# Editing a minibinder against a Mesorhizobium pentapeptide repeat protein

The target is a pentapeptide repeat-containing protein from an unclassified Mesorhizobium.

Target sequence: MRAREIQRSNFQGANLTNVDFTKAELGRAQFHDADISGSRFSFANLARADFRGATFTAPIDFDRAFFFLTRIEGVDLSNSAGLSQWQLNMACGDARTELPSGLTRPEDWPCQFQQE

Starting binder sequence: NRIEKVLKLFKDRKERLEFLKIFAEMIKKQESSIKSYLKDGGEDDEEELEELEDYEEIIEYLYKEIKKYEKQ

Here is the predicted structure of the unmutated complex.
Amino acid sequence: MRAREIQRSNFQGANLTNVDFTKAELGRAQFHDADISGSRFSFANLARADFRGATFTAPIDFDRAFFFLTRIEGVDLSNSAGLSQWQLNMACGDARTELPSGLTRPEDWPCQFQQE
Amino acid sequence: NRIEKVLKLFKDRKERLEFLKIFAEMIKKQESSIKSYLKDGGEDDEEELEELEDYEEIIEYLYKEIKKYEKQ
């Protein structure tokens, strides 16, 4: 599968449980209402990907995934593994986004896409 | 900007340089993907063009920062 075909992928409503997306190129991918329980996104490029409405009941591995402008508003990341503050500082969450212990909600949430 | 906020999390100049290189690599991959999509006849729109402009500005900034840190 070509990297271009993976980017911009629409996974809305998909069952993506226990999928290995390690190092995947997932820019602008749509995960609305997808079940991503137990999946791995280690080192994946998730720039501008959209996780709003995604659900998971098992840990998700986000170790060193690239969260540039990744939409995580309302997403429960408390069970996520491998998350670091730098990833959250690049992402777009909101007051409803739940974080693993030890991490803080960036002050510039929610994102305003016209703001530099 | 977001990059500056992230750089503030790294107290070590070496860590900042490593982060900048990783960031640049990831942004260049996204830029190349968008350019390839448009070259192959993909439809451009306002969001695609804004994304490219953002990436070009970010890449320029990142290379300037990398050069600064490598000289020190």

Every structure and every effect on binding described here comes from computation, not from experiment.

## R2->K + S36->R + E53->K

Problem: What happens when the binder takes R2->K + S36->R + E53->K, one edit per helix?

Solution: Predicted binding is about unchanged, so the parent sequence, the best design so far, stays. Like arginine, K2 forms a salt bridge with target D108, hydrogen-bonds to the target backbone at N89 and A91, and lies against L69. It also reaches target M90. Binder R36 sits near the like-charged target R4, while K53 makes no lasting contact.

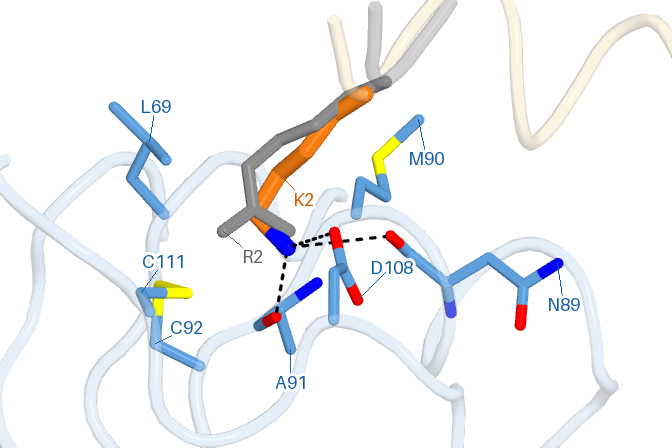
R2->K beside target L69, N89, M90, A91 and D108, with the old side chain gray, the new one orange and target residues blue. In every panel, a dashed line is a polar contact in that particular model; a bond that most other predictions lack is treated as absent in the text.

## L9->Y + E48->P + Y55->Q

Problem: How does the binder fare with L9->Y + E48->P + Y55->Q?

Solution: The candidate ranks lower and is dropped. It has no reliable pose, so only the old contacts offer clues. Binder L9 rests on target Q85, W86 and N89, E48 pairs with target R8 and R28, and Y55 engages target R48 and F68. Proline removes a charge and may also distort helix 3.

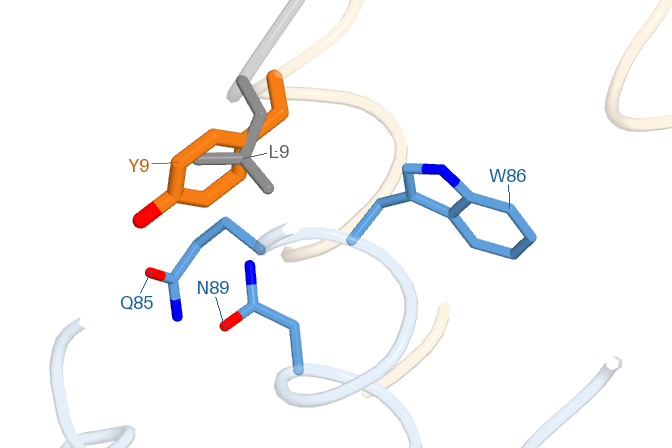
L9->Y with target Q85, W86 and N89.

## K5->R + F23->D + I58->V

Problem: What does K5->R + F23->D + I58->V do to predicted binding?

Solution: It is predicted to diminish binding, and the parent sequence stands. The binding mode is uncertain. Binder F23 normally covers target F66, F68 and M90, a greasy surface where aspartate would probably be costly to bury. Valine also shortens the side chain facing target F68, while arginine keeps the charge that pairs with target D108.

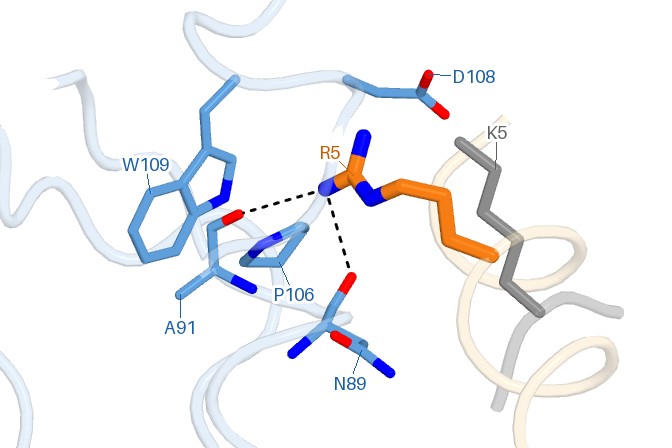
K5->R near target N89, A91 and D108.

## L9->Q + S36->Q

Problem: How do two glutamines, L9->Q + S36->Q, compare with the parent sequence?

Solution: They rank about level and are not adopted. Binder Q9 still touches target Q85 but lets go of W86 and N89, and Q36 finds no steady partner. Leucine's extra packing therefore appears dispensable here.

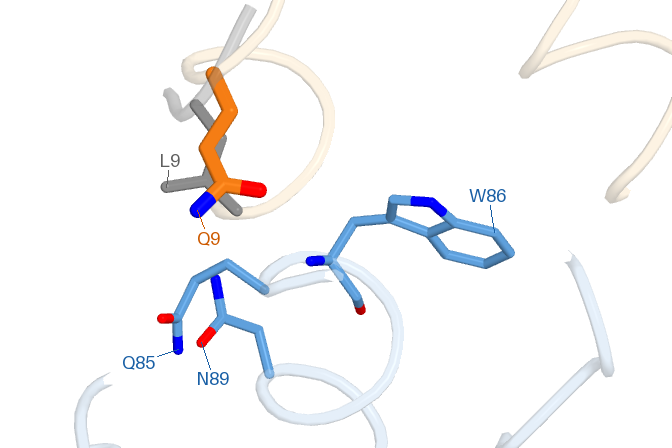
L9->Q alongside target Q85, W86 and N89.

## V6->N + F19->I + I27->L

Problem: What follows from V6->N + F19->I + I27->L, in helices 1 and 2?

Solution: The result is a predicted loss, and the edits are discarded. The candidate cannot be placed with confidence. In the parent sequence, V6 and F19 both lean on target W86, and I27 on target F66 and F68. Adding a polar amide and removing an aromatic ring could each weaken the hydrophobic cover over W86.

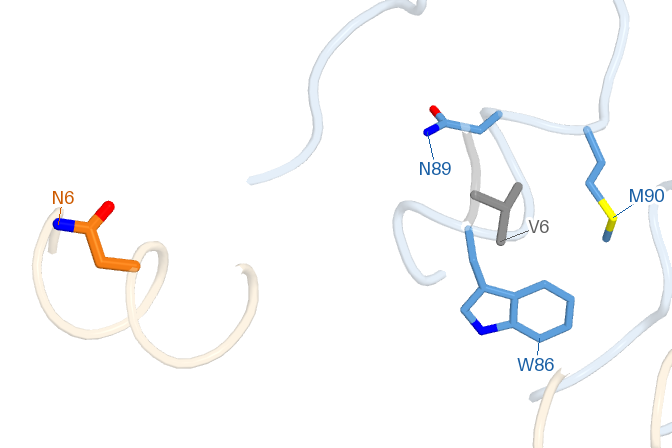
V6->N, laid onto the earlier design's pose, with target W86, N89 and M90.

## I27->M + D40->E

Problem: Where does I27->M + D40->E leave the binder?

Solution: Its rank hardly moves, and the parent sequence is retained. Binder M27 sits against target F66 and F68 as isoleucine does, suggesting that these rings accept more than one nonpolar shape. E40, in a binder loop, only grazes target A3.

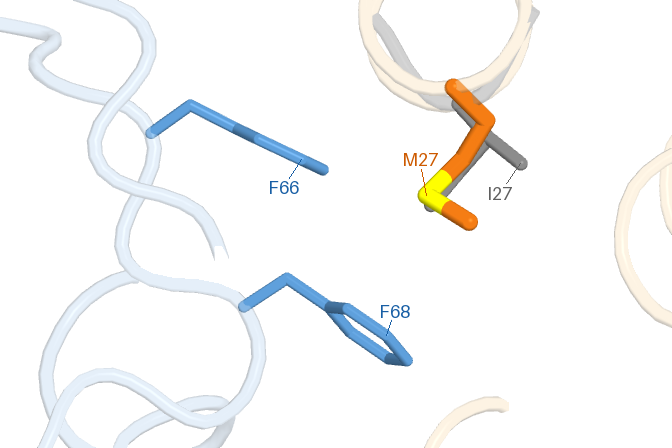
I27->M beside target F66 and F68.

## K5->R + F10->I + E48->K

Problem: What is the predicted effect of K5->R + F10->I + E48->K?

Solution: This candidate ranks lower and is set aside, with no dependable pose. Binder K48 brings positive charge to where glutamate pairs with target R8 and R28, so repulsion is plausible. The binder also loses the F10 ring that meets target W86. The conservative edit at position 5 cannot be judged separately.

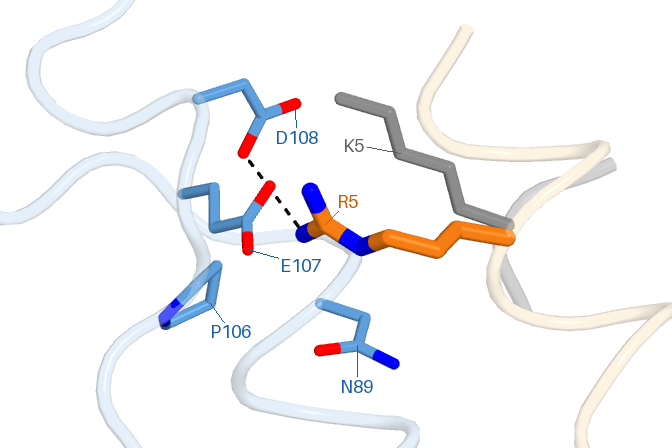
K5->R near target N89, P106, E107 and D108.

## F23->M + S33->N + I34->E

Problem: How does helix 2 respond to F23->M + S33->N + I34->E?

Solution: Predicted binding holds steady, so nothing is carried forward. Binder M23 keeps target F66 and M90 but loses F68. N33 hydrogen-bonds to target Q7 and E25, and E34 gains a salt bridge with target R8, while binder Q30 loses its hydrogen bond to target N45. These changes may offset one another.

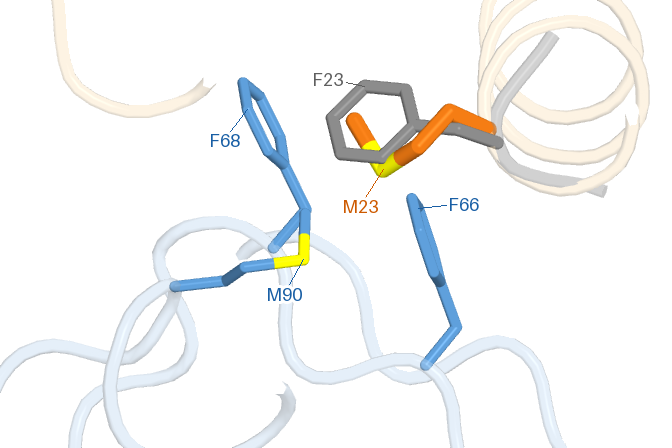
F23->M with target F66, F68 and M90.

## K29->V + Q30->E + S33->D

Problem: What comes of K29->V + Q30->E + S33->D, all in helix 2?

Solution: The combination is predicted to boost binding and becomes the parent sequence. Binder D33 trades serine's hydrogen bond to target Q7 for packing there and a salt bridge with target R8. E30 hydrogen-bonds to target Q7 and N45, despite lying near the acidic E25. V29 rests against target E25, giving up lysine's salt bridge.

Elsewhere, binder I3 gains target F68, V6 gains M90, and F23 shifts from F68 to W86. A more negative helix plausibly suits the nearby target arginines, but no single edit can take the credit.

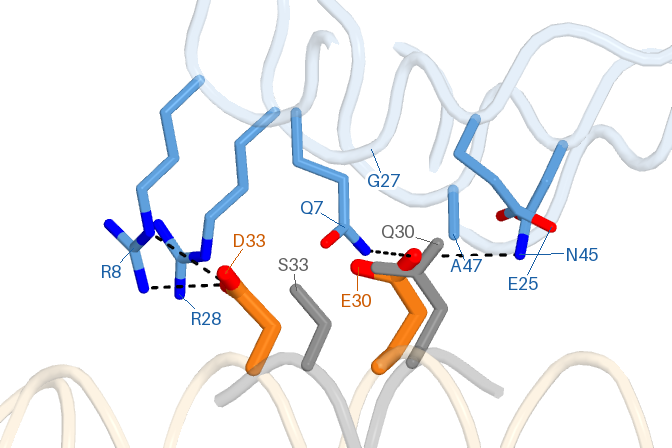
Q30->E + S33->D among target Q7, R8, E25, R28 and N45.

## R2->M + D33->E + E50->Q

Problem: How does R2->M + D33->E + E50->Q compare with the parent sequence?

Solution: It brings a predicted loss and is not kept. Binder M2 lies on target F68 and M90, but loses the salt bridge to D108 and the hydrogen bond to the A91 backbone. The recently gained packing of binder I3, V6 and F23 also reverts. Since E33 preserves the bridge to target R8 and Q50 makes no steady contact, position 2 is the likeliest cause.

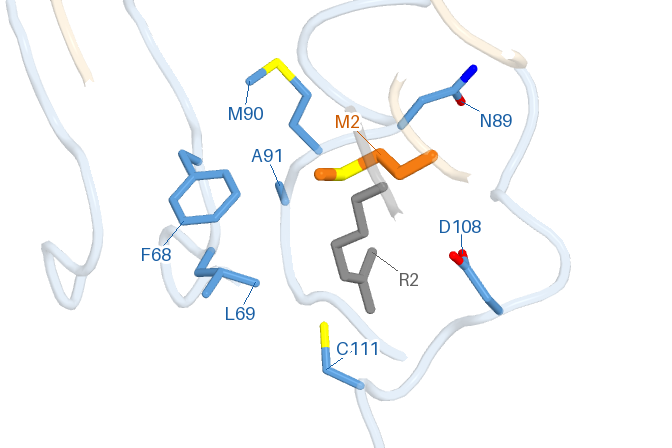
R2->M near target F68, L69, M90, A91 and D108.

## F10->I + E51->D

Problem: What happens with F10->I + E51->D, in a loop and in helix 3?

Solution: The candidate ranks far lower and is rejected. Its pose is unresolved. Aspartate keeps the charge of binder E51 but may fall short of target R28 and R48, and isoleucine again replaces the ring beside target W86. Either could matter.

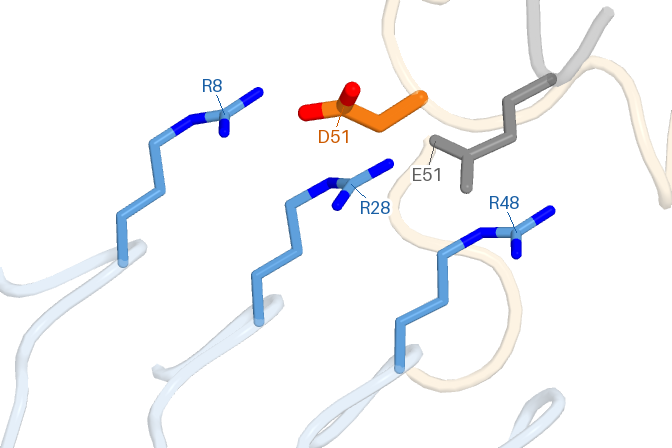
E51->D, laid onto the earlier design's pose, with target R8, R28 and R48.

## F19->G + D54->S + I58->T

Problem: How do the smaller residues of F19->G + D54->S + I58->T fare?

Solution: They are predicted to diminish binding sharply, and the parent sequence remains. No trustworthy pose emerges. Glycine removes the binder side chain resting on target W86 and may loosen helix 2, while threonine puts a hydroxyl beside target F68. Binder D54 has no steady contact to lose in this parent sequence.

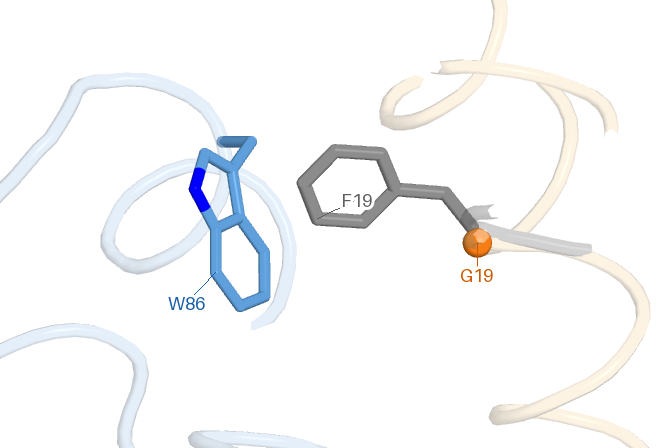
F19->G, laid onto the earlier design's pose, beside target W86.

## K5->I + F23->W + D33->Q

Problem: Where does K5->I + F23->W + D33->Q rank?

Solution: It ranks much lower and goes no further. With the placement in doubt, the explanation is tentative. Tryptophan may be too bulky for the space binder F23 fills among target F66, W86 and M90, and glutamine cannot form the salt bridge to target R8. Binder K5 has no lasting contact at this stage.

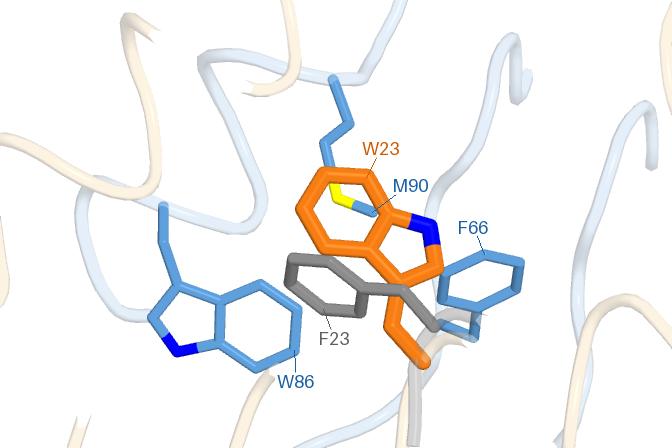
F23->W among target F66, W86 and M90.

## R2->K + V6->A

Problem: What does R2->K + V6->A do in helix 1?

Solution: The pair gives a predicted gain and is adopted as the parent sequence. Binder K2 keeps target L69, A91 and D108 and adds M90. A6 still touches target W86 and M90, though no longer N89, which now makes a backbone hydrogen bond with binder K5.

The smaller alanine may let the helix settle closer. R2->K appeared earlier in a neutral candidate, which points toward alanine, but the differing backgrounds leave that unproven.

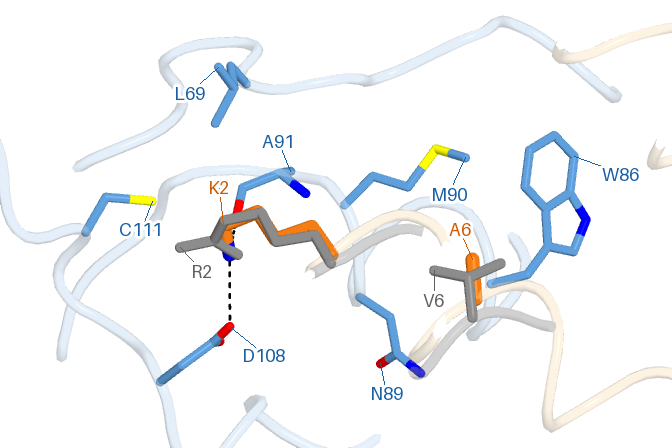
R2->K + V6->A with target L69, W86, N89, M90, A91 and D108.

## K2->V + E30->D

Problem: What is the outcome of shortening two side chains with K2->V + E30->D?

Solution: A large predicted loss leaves the parent sequence in place. The modelled arrangement is unreliable, but valine cannot reproduce lysine's polar links to target D108 and A91. Binder D30 may also be too short for the hydrogen bonds to target Q7 and N45.

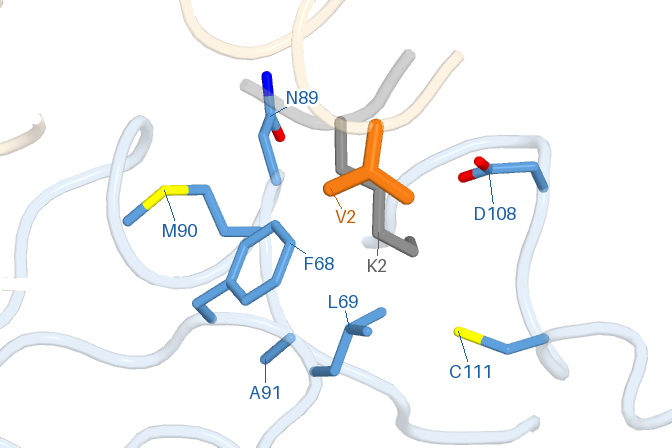
K2->V near target L69, M90, A91 and D108.

## A6->L + V29->N + I58->V

Problem: How does the binder respond to A6->L + V29->N + I58->V?

Solution: The edits are predicted to diminish binding greatly and are abandoned. There is no convincing pose to inspect. Leucine could crowd target W86 and M90, consistent with tight space at binder position 6. The edits also alter the binder's packing partners for target E25 and F68, so the blame is uncertain.

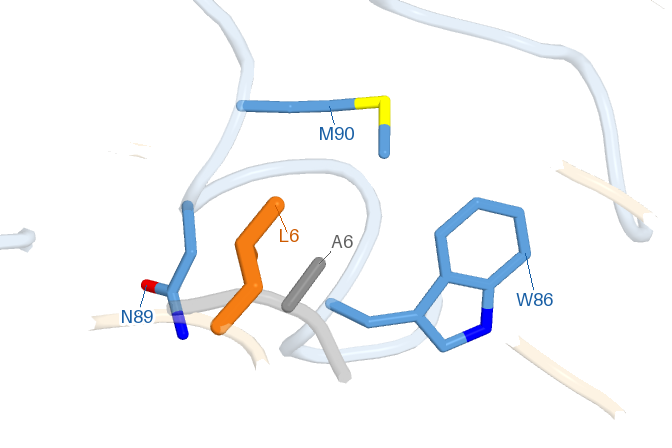
A6->L beside target W86, N89 and M90.

## K2->M + F19->L

Problem: What results from K2->M + F19->L?

Solution: The candidate ranks far below the parent sequence, which stays. Binder M2 retains packing on target L69 and M90 but loses the polar links to A91 and D108. L19 only skims target W86, and binder K5 loses its hydrogen bond with target N89. Nonpolar packing at position 2 seems insufficient, although losing the F19 ring may contribute too.

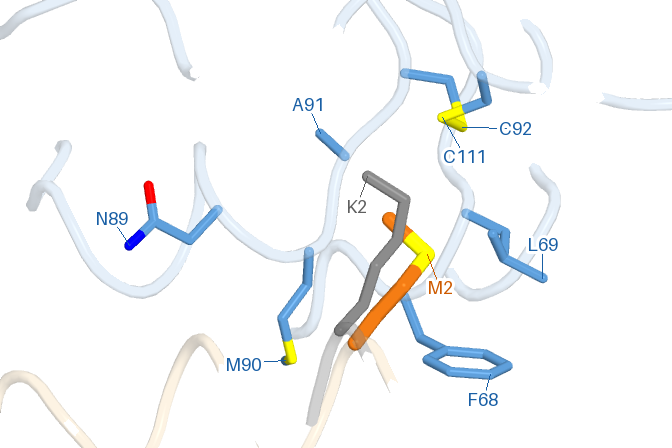
K2->M with target L69, N89, M90 and A91.

## M26->Y + E48->Y + E51->H

Problem: How do the three rings of M26->Y + E48->Y + E51->H fare?

Solution: Predicted binding is essentially the same, and they are not retained. Binder Y26 keeps target N45 and F66 and adds a hydrogen bond to the F43 backbone. Both helix 3 positions lose their salt bridges, but Y48 lies against target R28 and H51 hydrogen-bonds to target R48. Binder E30, no longer bonded to target N45, joins D33 in pairing with target R28, which may compensate.

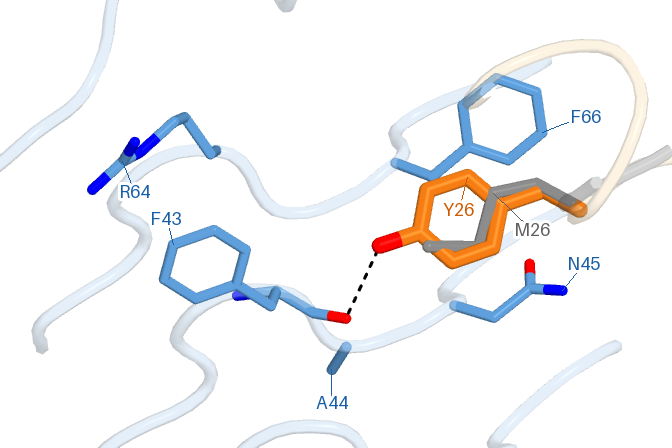
M26->Y near target F43, N45 and F66.

## M26->N + I34->S + Y37->W

Problem: What does M26->N + I34->S + Y37->W do along helix 2?

Solution: This candidate ranks higher and replaces the parent sequence. Binder N26 keeps methionine's backbone hydrogen bond and its packing on target N45 and F66, and adds a side-chain hydrogen bond to N45. W37 lies against target R8, as tyrosine did, and S34 only brushes it. The amide pairing and a broader ring against arginine could both help, but neither is tested alone.

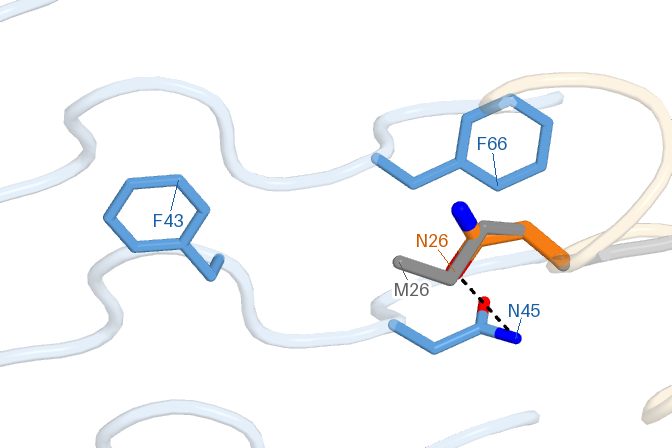
M26->N with target F43, N45 and F66.

## The final design

The best design carries R2->K + V6->A + M26->N + K29->V + Q30->E + S33->D + I34->S + Y37->W. It ranks far higher than the start, with a confidently predicted interface.

Final binder sequence: NKIEKALKLFKDRKERLEFLKIFAENIKVEESDSKSWLKDGGEDDEEELEELEDYEEIIEYLYKEIKKYEKQ

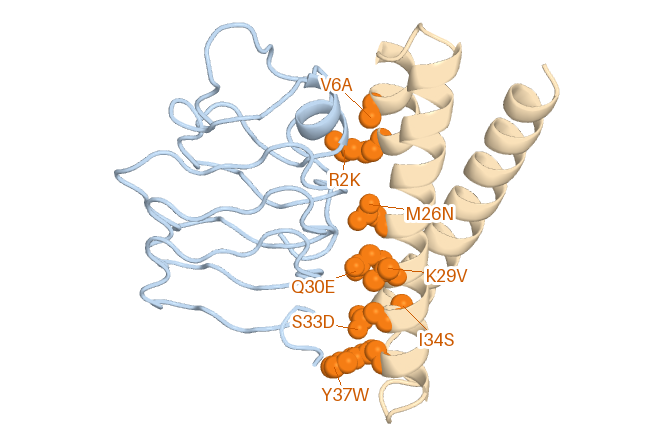
The whole final complex, with the target pale blue, the binder pale orange and the side chains that differ from the start as orange spheres.

## What this target wants from a binder

The predictions favor hydrophobic cover over target F66, F68, W86 and M90, supplied by binder I3, F10, F19, F23, I27 and I58, with a small residue at position 6. Methionine appears tolerated at 23 or 27, as does glutamine in place of L9.

At binder position 2, they favor lysine or arginine, reaching target D108 and the A91 backbone. Around target N45, they favor hydrogen-bonding partners such as binder N26 and E30. Target R8, R28 and R48 are suited by the acids D33, E48 and E51 and the rings of W37 and Y55, though the acids at 48 and 51 appear replaceable when others compensate.

The predictions disfavor an uncharged position 2, leucine or asparagine at 6, losing the ring at 10 or 19, aspartate or tryptophan at 23, proline or lysine at 48, and shorter side chains at 30, 51 or 58. Each of these cautions is inferred from candidates carrying several edits at once.